Fitting a nanobody to a plant cyclin-like domain

This largely helical site mixes greasy side chains with polar and charged ones. A binder has to cover the greasy surface closely while supplying partners for any polar groups it shuts away from water.

The target is a cyclin-like domain-containing protein from Mesangiospermae, possibly just one domain of it: MKILGEALKLCQPINSNSISVHRPRFCTLLQLNKSAQELAAHIGEVVINKCFCTRRNPISISAADIYLACQLEDKRKTQAEICKVTGLTEVTLCKVYKELQQCPP

The starting nanobody is: QVQLVESGGGLVQPGGSLRLSCAASGSISSFVSVGWYRQAPGEQRESVASMIMNYLTRYADSVKGRFTISRDNAKNTVALQMNSLKPEDTAVYYCHAIDIDYDDRYHYWGQGTQVTVSS

Predicted starting complex, target first:
Amino acid sequence: MKILGEALKLCQPINSNSISVHRPRFCTLLQLNKSAQELAAHIGEVVINKCFCTRRNPISISAADIYLACQLEDKRKTQAEICKVTGLTEVTLCKVYKELQQCPP
Amino acid sequence: QVQLVESGGGLVQPGGSLRLSCAASGSISSFVSVGWYRQAPGEQRESVASMIMNYLTRYADSVKGRFTISRDNAKNTVALQMNSLKPEDTAVYYCHAIDIDYDDRYHYWGQGTQVTVSS
């Protein structure tokens, strides 16, 4: 019961509603085009559905999704730029980004 | 320095199948993206299929439902299964990988393998 409740808690607390509130605001402040925003949203959905091991708050997940999308869509933003908009430290952004990269298939 | 080597290209009739394989000298699981691009004569190189991190797949609209990207981390390879091939799929196919180190993005390309679909 405790283990199942923790797994459901990880899935439920980081659901798309929490992440979807922060991501559009950050994308606007970073002046991202629609393709980068769509990729970031897609990454966020997959992370919620597959990465049960992360307990990061929605702001940290949103920031990491956006950073990854920017690097892949050739609309590169530095970690410093992402952190200025989101309030994260670069150390925290890097840790969350690497955790997302290491999620099992 | 990462090296990518493609294999599996060739001549095939329309409706046929081919399986491309890409062997990497470095750990393929460490790349943010691995995938396939293609370039027909006189055209720009275009993305065909990619696997972002370990779990997100993307396909060009023209190949959805016909092509499947897969990876084998034990063999350190990425494969592209190409079914229901059409003459417009004729191109040189390139294995491609992206590594990201902080804010630096590194691209790696194979030498390419020719795929020809001809009746």

All structures and binding verdicts here come from computation, with nothing measured. Numbering is sequential along each chain rather than by an antibody scheme, and residues are the binder's unless marked as the target's. Each round modifies the incumbent, the best design so far.

Q: Does V32T bring about stronger predicted binding than the starting design's?

A: No, it roughly matches, so V32 stays. This CDR1 valine rests against target L72, whereas the more polar threonine only grazes target L68, L72, Y97 and Q101. L56 gains contact with target V46, perhaps compensating.

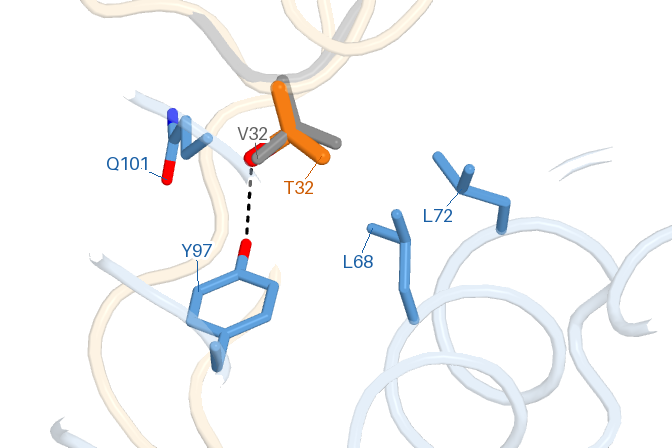
V32T near target L68, L72, Y97 and Q101, with the old side chain gray, the new one orange and target residues blue. These views use one predicted model apiece and draw its polar contacts as dashes; the text goes by what most predictions agree on, which may be fewer bonds.

Q: What verdict does F31N+T57P get?

A: Favourable; predicted binding goes up, and this becomes the incumbent. Neither CDR1 position 31 nor CDR2 position 57 holds a steady target contact before or after, so contacts do not explain the gain. Proline may stiffen CDR2, but neither substitution is tested alone.

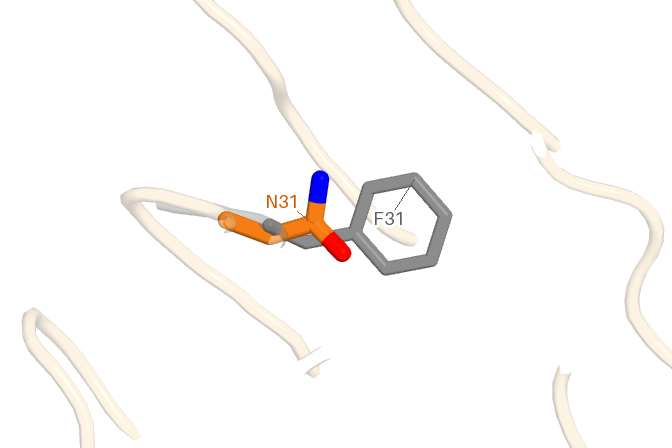
F31N, with no target residue close enough to draw.

Q: Does V32A+M53R improve predicted binding?

A: No, it makes it far worse, with no reliable docking, and both are dropped. The incumbent's V32 touches target L68, L72 and Q101, and M53 in CDR2 touches target L68, L100 and Q101. Shrinking one and charging the other could each disturb this patch.

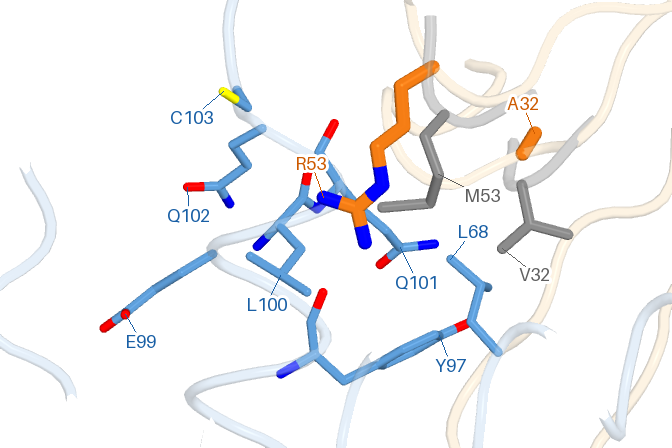
V32A+M53R laid onto the incumbent's pose, near target L68, Y97, L100 and Q101.

Q: Would ordering S33N+M53R give me a better binder?

A: No, a far worse one is expected, as the model cannot place it confidently. S33 in CDR1 only brushes target L72, and asparagine needs more room. M53R recurs, which raises suspicion without isolating it.

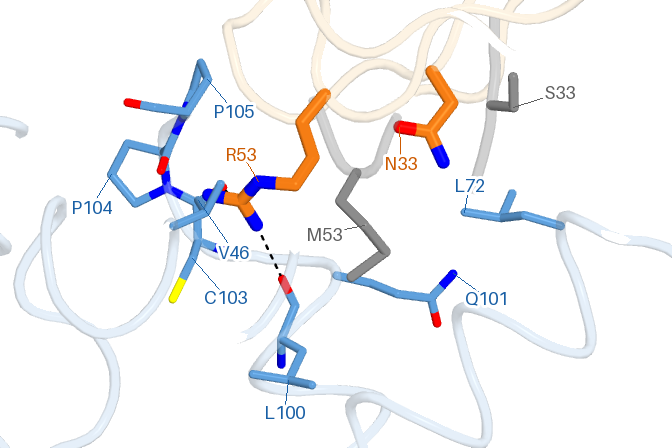
S33N+M53R near target V46, L72, L100 and Q101.

Q: Does L56E+D103H bring about stronger binding?

A: No, predicted binding weakens sharply and the pose becomes uncertain. L56 in CDR2 lies against target H42, I43 and V46, a largely greasy surface ill suited to glutamate. D103 in CDR3 touches target T78 and hydrogen-bonds to target Y67 and the target Q79 backbone, an arrangement histidine may not reproduce. Either could be responsible.

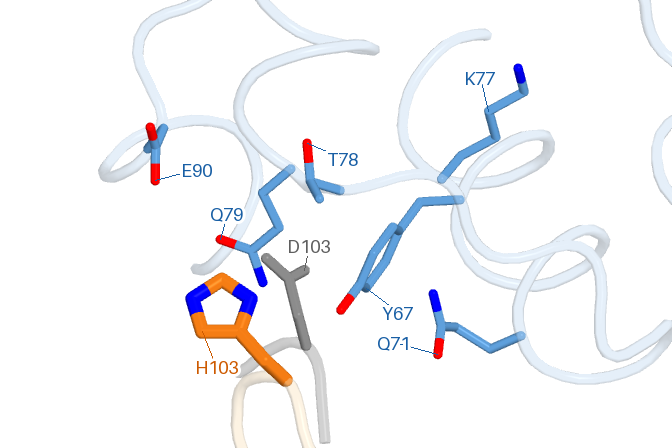
D103H near target Y67, T78 and Q79.

Q: What is the verdict on N54V+R105N?

A: Unfavourable; predicted binding drops steeply, leaving no dependable pose. N54 in CDR2 hydrogen-bonds to the target Q101 backbone, which valine's side chain cannot do. R105 in CDR3 bonds to the target Q71 backbone and forms a salt bridge with target D74, despite the like charge of target R76 nearby. Asparagine lacks that reach and charge.

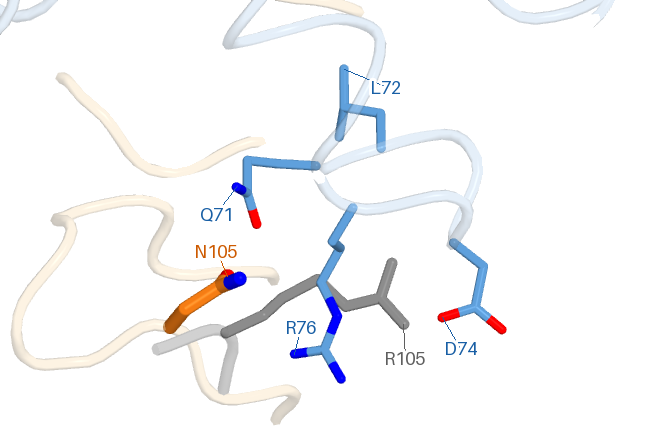
R105N laid onto the incumbent's pose, near target Q71, D74 and R76.

Q: Does V32A+L56F improve binding?

A: No, the prediction is far worse, without a convincing complex. Alanine trims the side chain facing target L68 and L72, while a rigid ring may fit target H42, I43 and V46 less well than leucine. Their effects cannot be separated here.

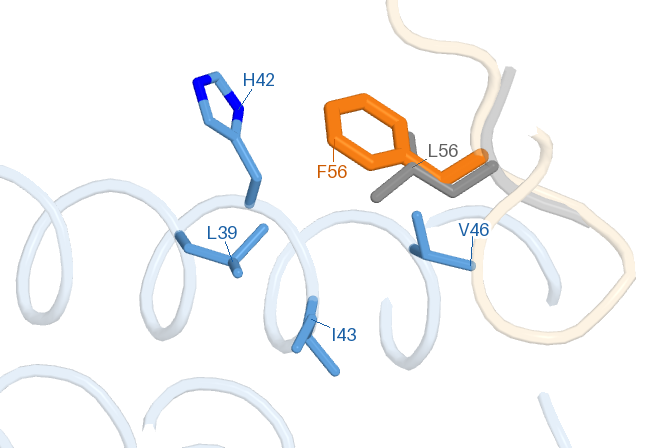
L56F near target H42, I43 and V46.

Q: Would M53R alone give me a better binder?

A: No, a far worse one is predicted, again with no trustworthy pose. In this incumbent, replacing methionine with a charge beside target L68 and L100 is enough to do the damage. The earlier failures containing M53R therefore say little about V32A or S33N.

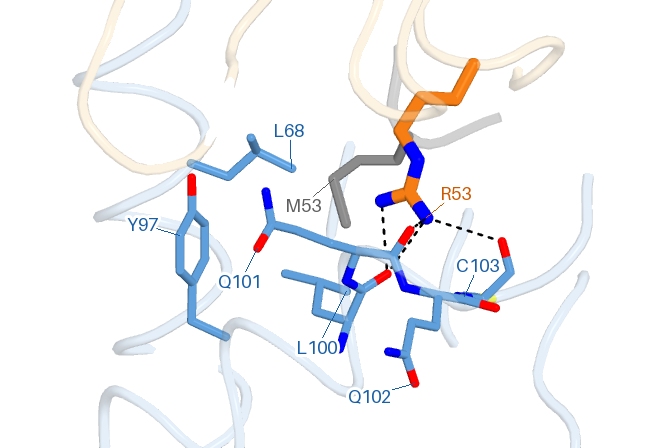
M53R near target L68, L100 and Q101.

Q: Does L56R+D103E strengthen binding?

A: No, modelled binding weakens greatly and docking is unreliable. Arginine brings charge to the greasy target I43 and V46. Glutamate keeps aspartate's charge, but its extra length may misalign the bonds to target Y67 and Q79. Neither is isolated.

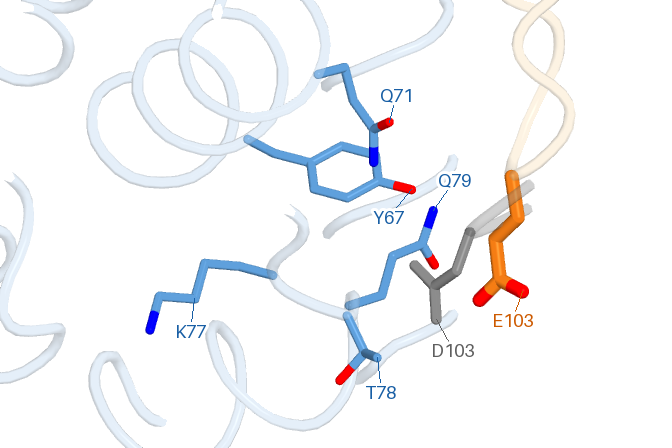
D103E near target Y67, T78 and Q79.

Q: What verdict would you give D99E?

A: Neutral; predicted binding is essentially flat, and D99 stays. Neither acid makes steady target contact from this CDR3 position, which probably explains the tolerance.

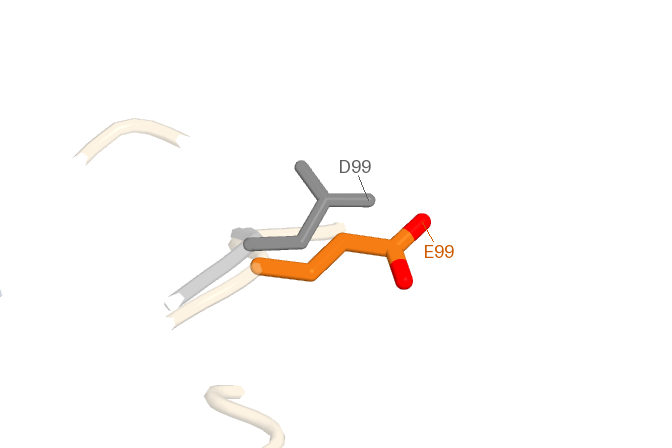
D99E, with no target residue within drawing range.

Q: Does N31M+M53R improve predicted binding?

A: Yes, and it becomes the incumbent. R53 keeps methionine's contacts with target L68, L100 and Q101 and adds a salt bridge to target D65. Position 31, previously out of contact, now hydrogen-bonds through its backbone to target Q101, as does S29.

Since M53R alone fares badly, M31 may settle CDR1 in a way that lets arginine reach its partner. N31M is never tested alone, so the gain belongs to the pair.

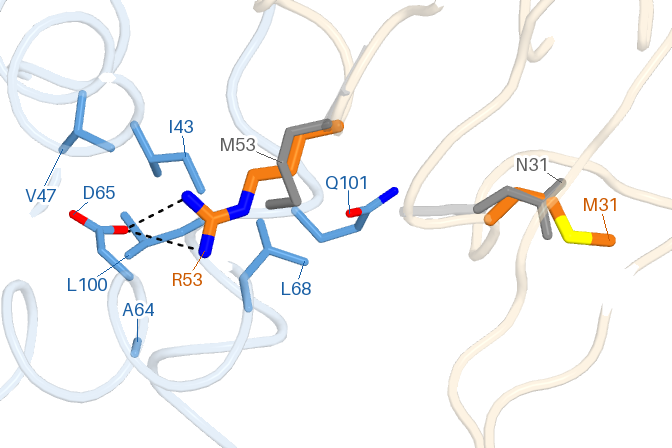
N31M+M53R near target D65, L68, L100 and Q101.

Q: Would ordering I100N get me a better binder?

A: No, a far worse one is expected, with no secure placement. I100 in CDR3 leans on target Q71. Although that partner is polar, the contact seems to need isoleucine's hydrocarbon bulk, which may also support the loop.

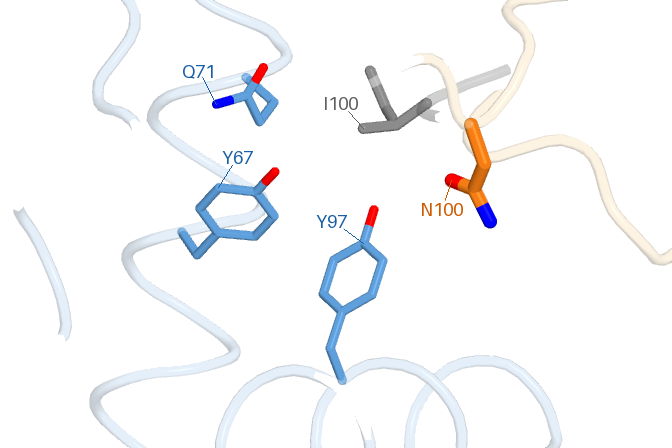
I100N laid onto the incumbent's pose, near target Y67, Q71 and Y97.

Q: Does Y55G+Y102F bring about stronger binding than the incumbent's?

A: No, predicted binding falls heavily and no clear pose emerges. Y55 in CDR2 nestles among target V46, K50, C51, C103 and P105 and bonds to the target L100 backbone; glycine removes its whole side chain. At CDR3 position 102, phenylalanine keeps the ring that meets target Q79 but lacks the hydroxyl for target E90. Both losses may matter.

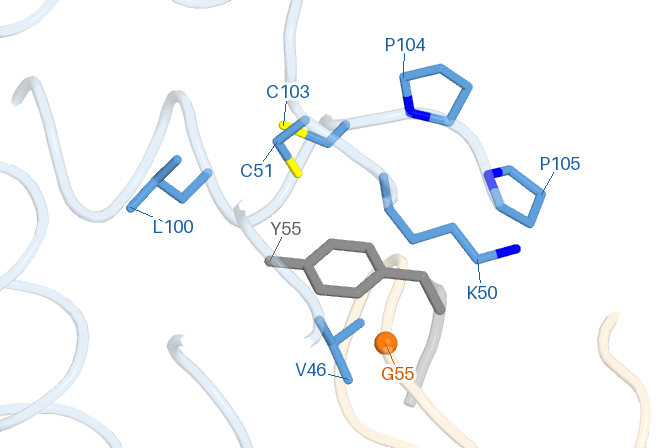
Y55G laid onto the incumbent's pose, near target V46, K50, L100 and C103.

Q: What is the verdict on S33F?

A: Unfavourable; computed binding goes far down, and the docking is doubtful. Serine's light touch on target L72 apparently does not mean there is room for a ring, which may crowd the target or the binder's own loops.

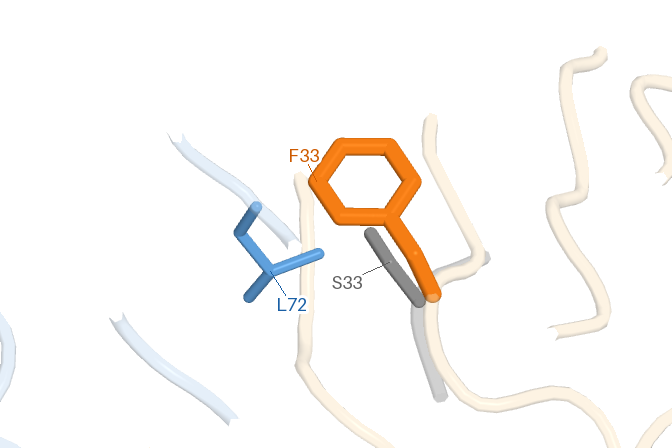
S33F laid onto the incumbent's pose, beside target L72.

Q: Does Y55W+R58T improve binding?

A: No, it is predicted to be far worse, with no credible pose. Tryptophan is bulkier than tyrosine and lacks its hydroxyl for the target L100 backbone. In CDR2, threonine may fall short of target L39, which R58 touches. The blame cannot be divided.

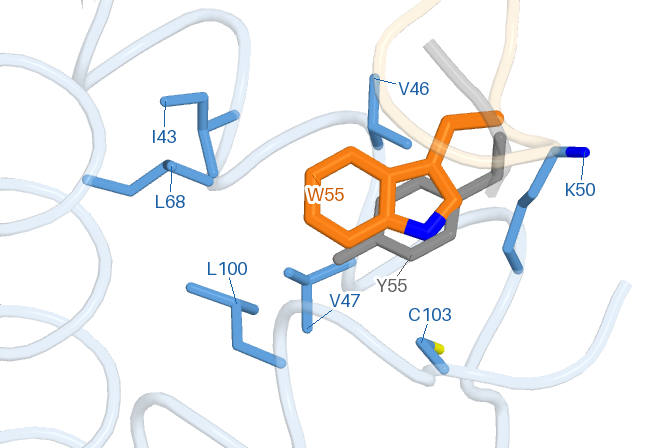
Y55W near target V46, K50, L100 and C103.

Q: Would ordering S30K+R53I give me a better binder?

A: No, a worse one is predicted, though it still docks. I53 gives up the salt bridge to target D65 and only skims target I43, V46, L68 and Q101. In CDR1, S30 grazes target Q101, whereas K30 bonds to it through the backbone, but S29 and M31 lose their bonds there. Y55 swaps its backbone partner from target L100 to target C103. Extra V32 contacts with target L72 and Q101 apparently do not offset the losses.

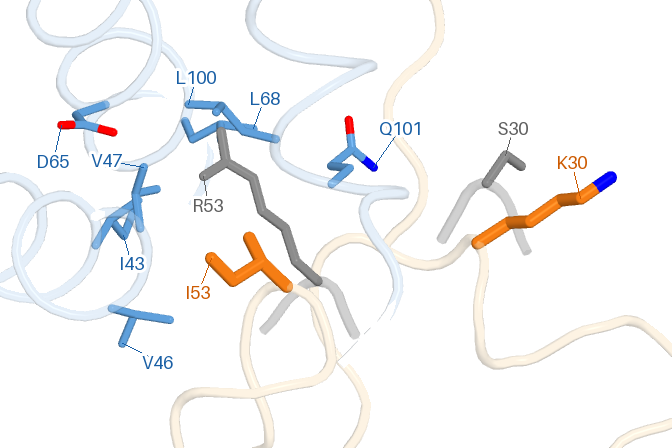
S30K+R53I near target D65, L68, L100 and Q101.

Q: Does V32A bring about stronger predicted binding than the incumbent's?

A: Yes, and it is kept. Valine presses on target L68 and Y97, while alanine only brushes these and target L72 and Q101. Meanwhile D103 gains contact with target Q79 and a hydrogen bond from its own backbone to target R76. The smaller residue may let the binder settle differently now that M31 and R53 are present. Its earlier failures involve other substitutions and a different incumbent.

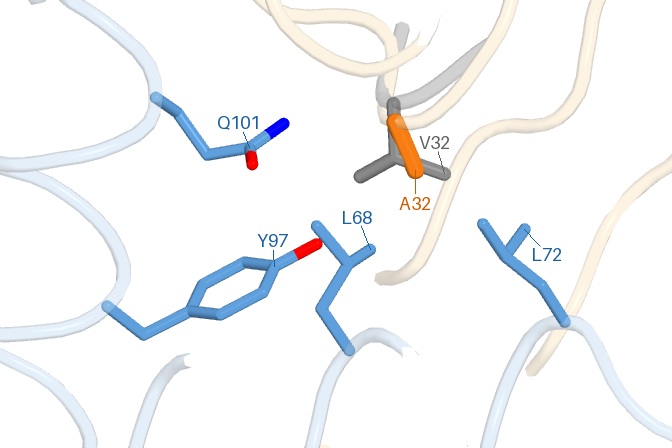
V32A near target L68, L72, Y97 and Q101.

The best design overall carries F31M+V32A+M53R+T57P relative to the start. Its predicted binding is far better, with moderate confidence in the modelled interface: QVQLVESGGGLVQPGGSLRLSCAASGSISSMASVGWYRQAPGEQRESVASMIRNYLPRYADSVKGRFTISRDNAKNTVALQMNSLKPEDTAVYYCHAIDIDYDDRYHYWGQGTQVTVSS

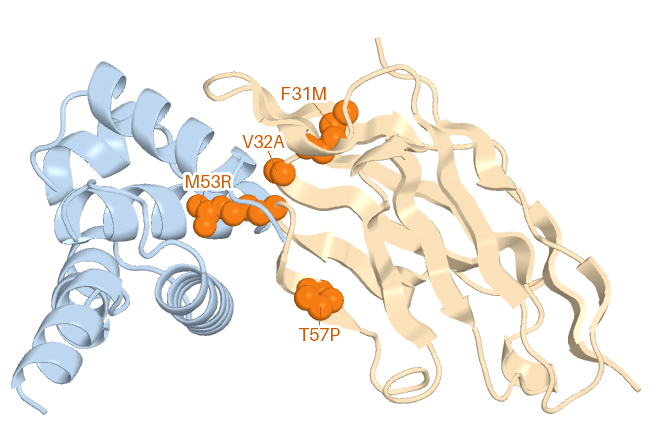
The final complex, with the target pale blue, the binder pale orange and side chains that differ from the start as orange spheres.

The predictions favour a CDR2 that combines greasy contact with well-placed polar groups: I52 on target L72, N54 bonding to the target backbone, Y55 among target V46, K50 and C103, and L56 on target H42, I43 and V46. Arginine at 53 crosses target L68 and L100 to reach target D65, but is favoured only in designs that also carry M31. Small residues suit positions 32 and 33.

In CDR3, they favour hydrophobic I100 against target Q71. Y102 bonds to target E90, D103 to target Y67 and Q79, and R105 to the backbone of target Q71 and E73.

The clearest things to avoid are phenylalanine at 33, asparagine at 100 and arginine at 53 alongside N31. Replacing N54, Y55, L56, R58, Y102, D103 or R105 also looks risky, though that evidence comes only from paired substitutions.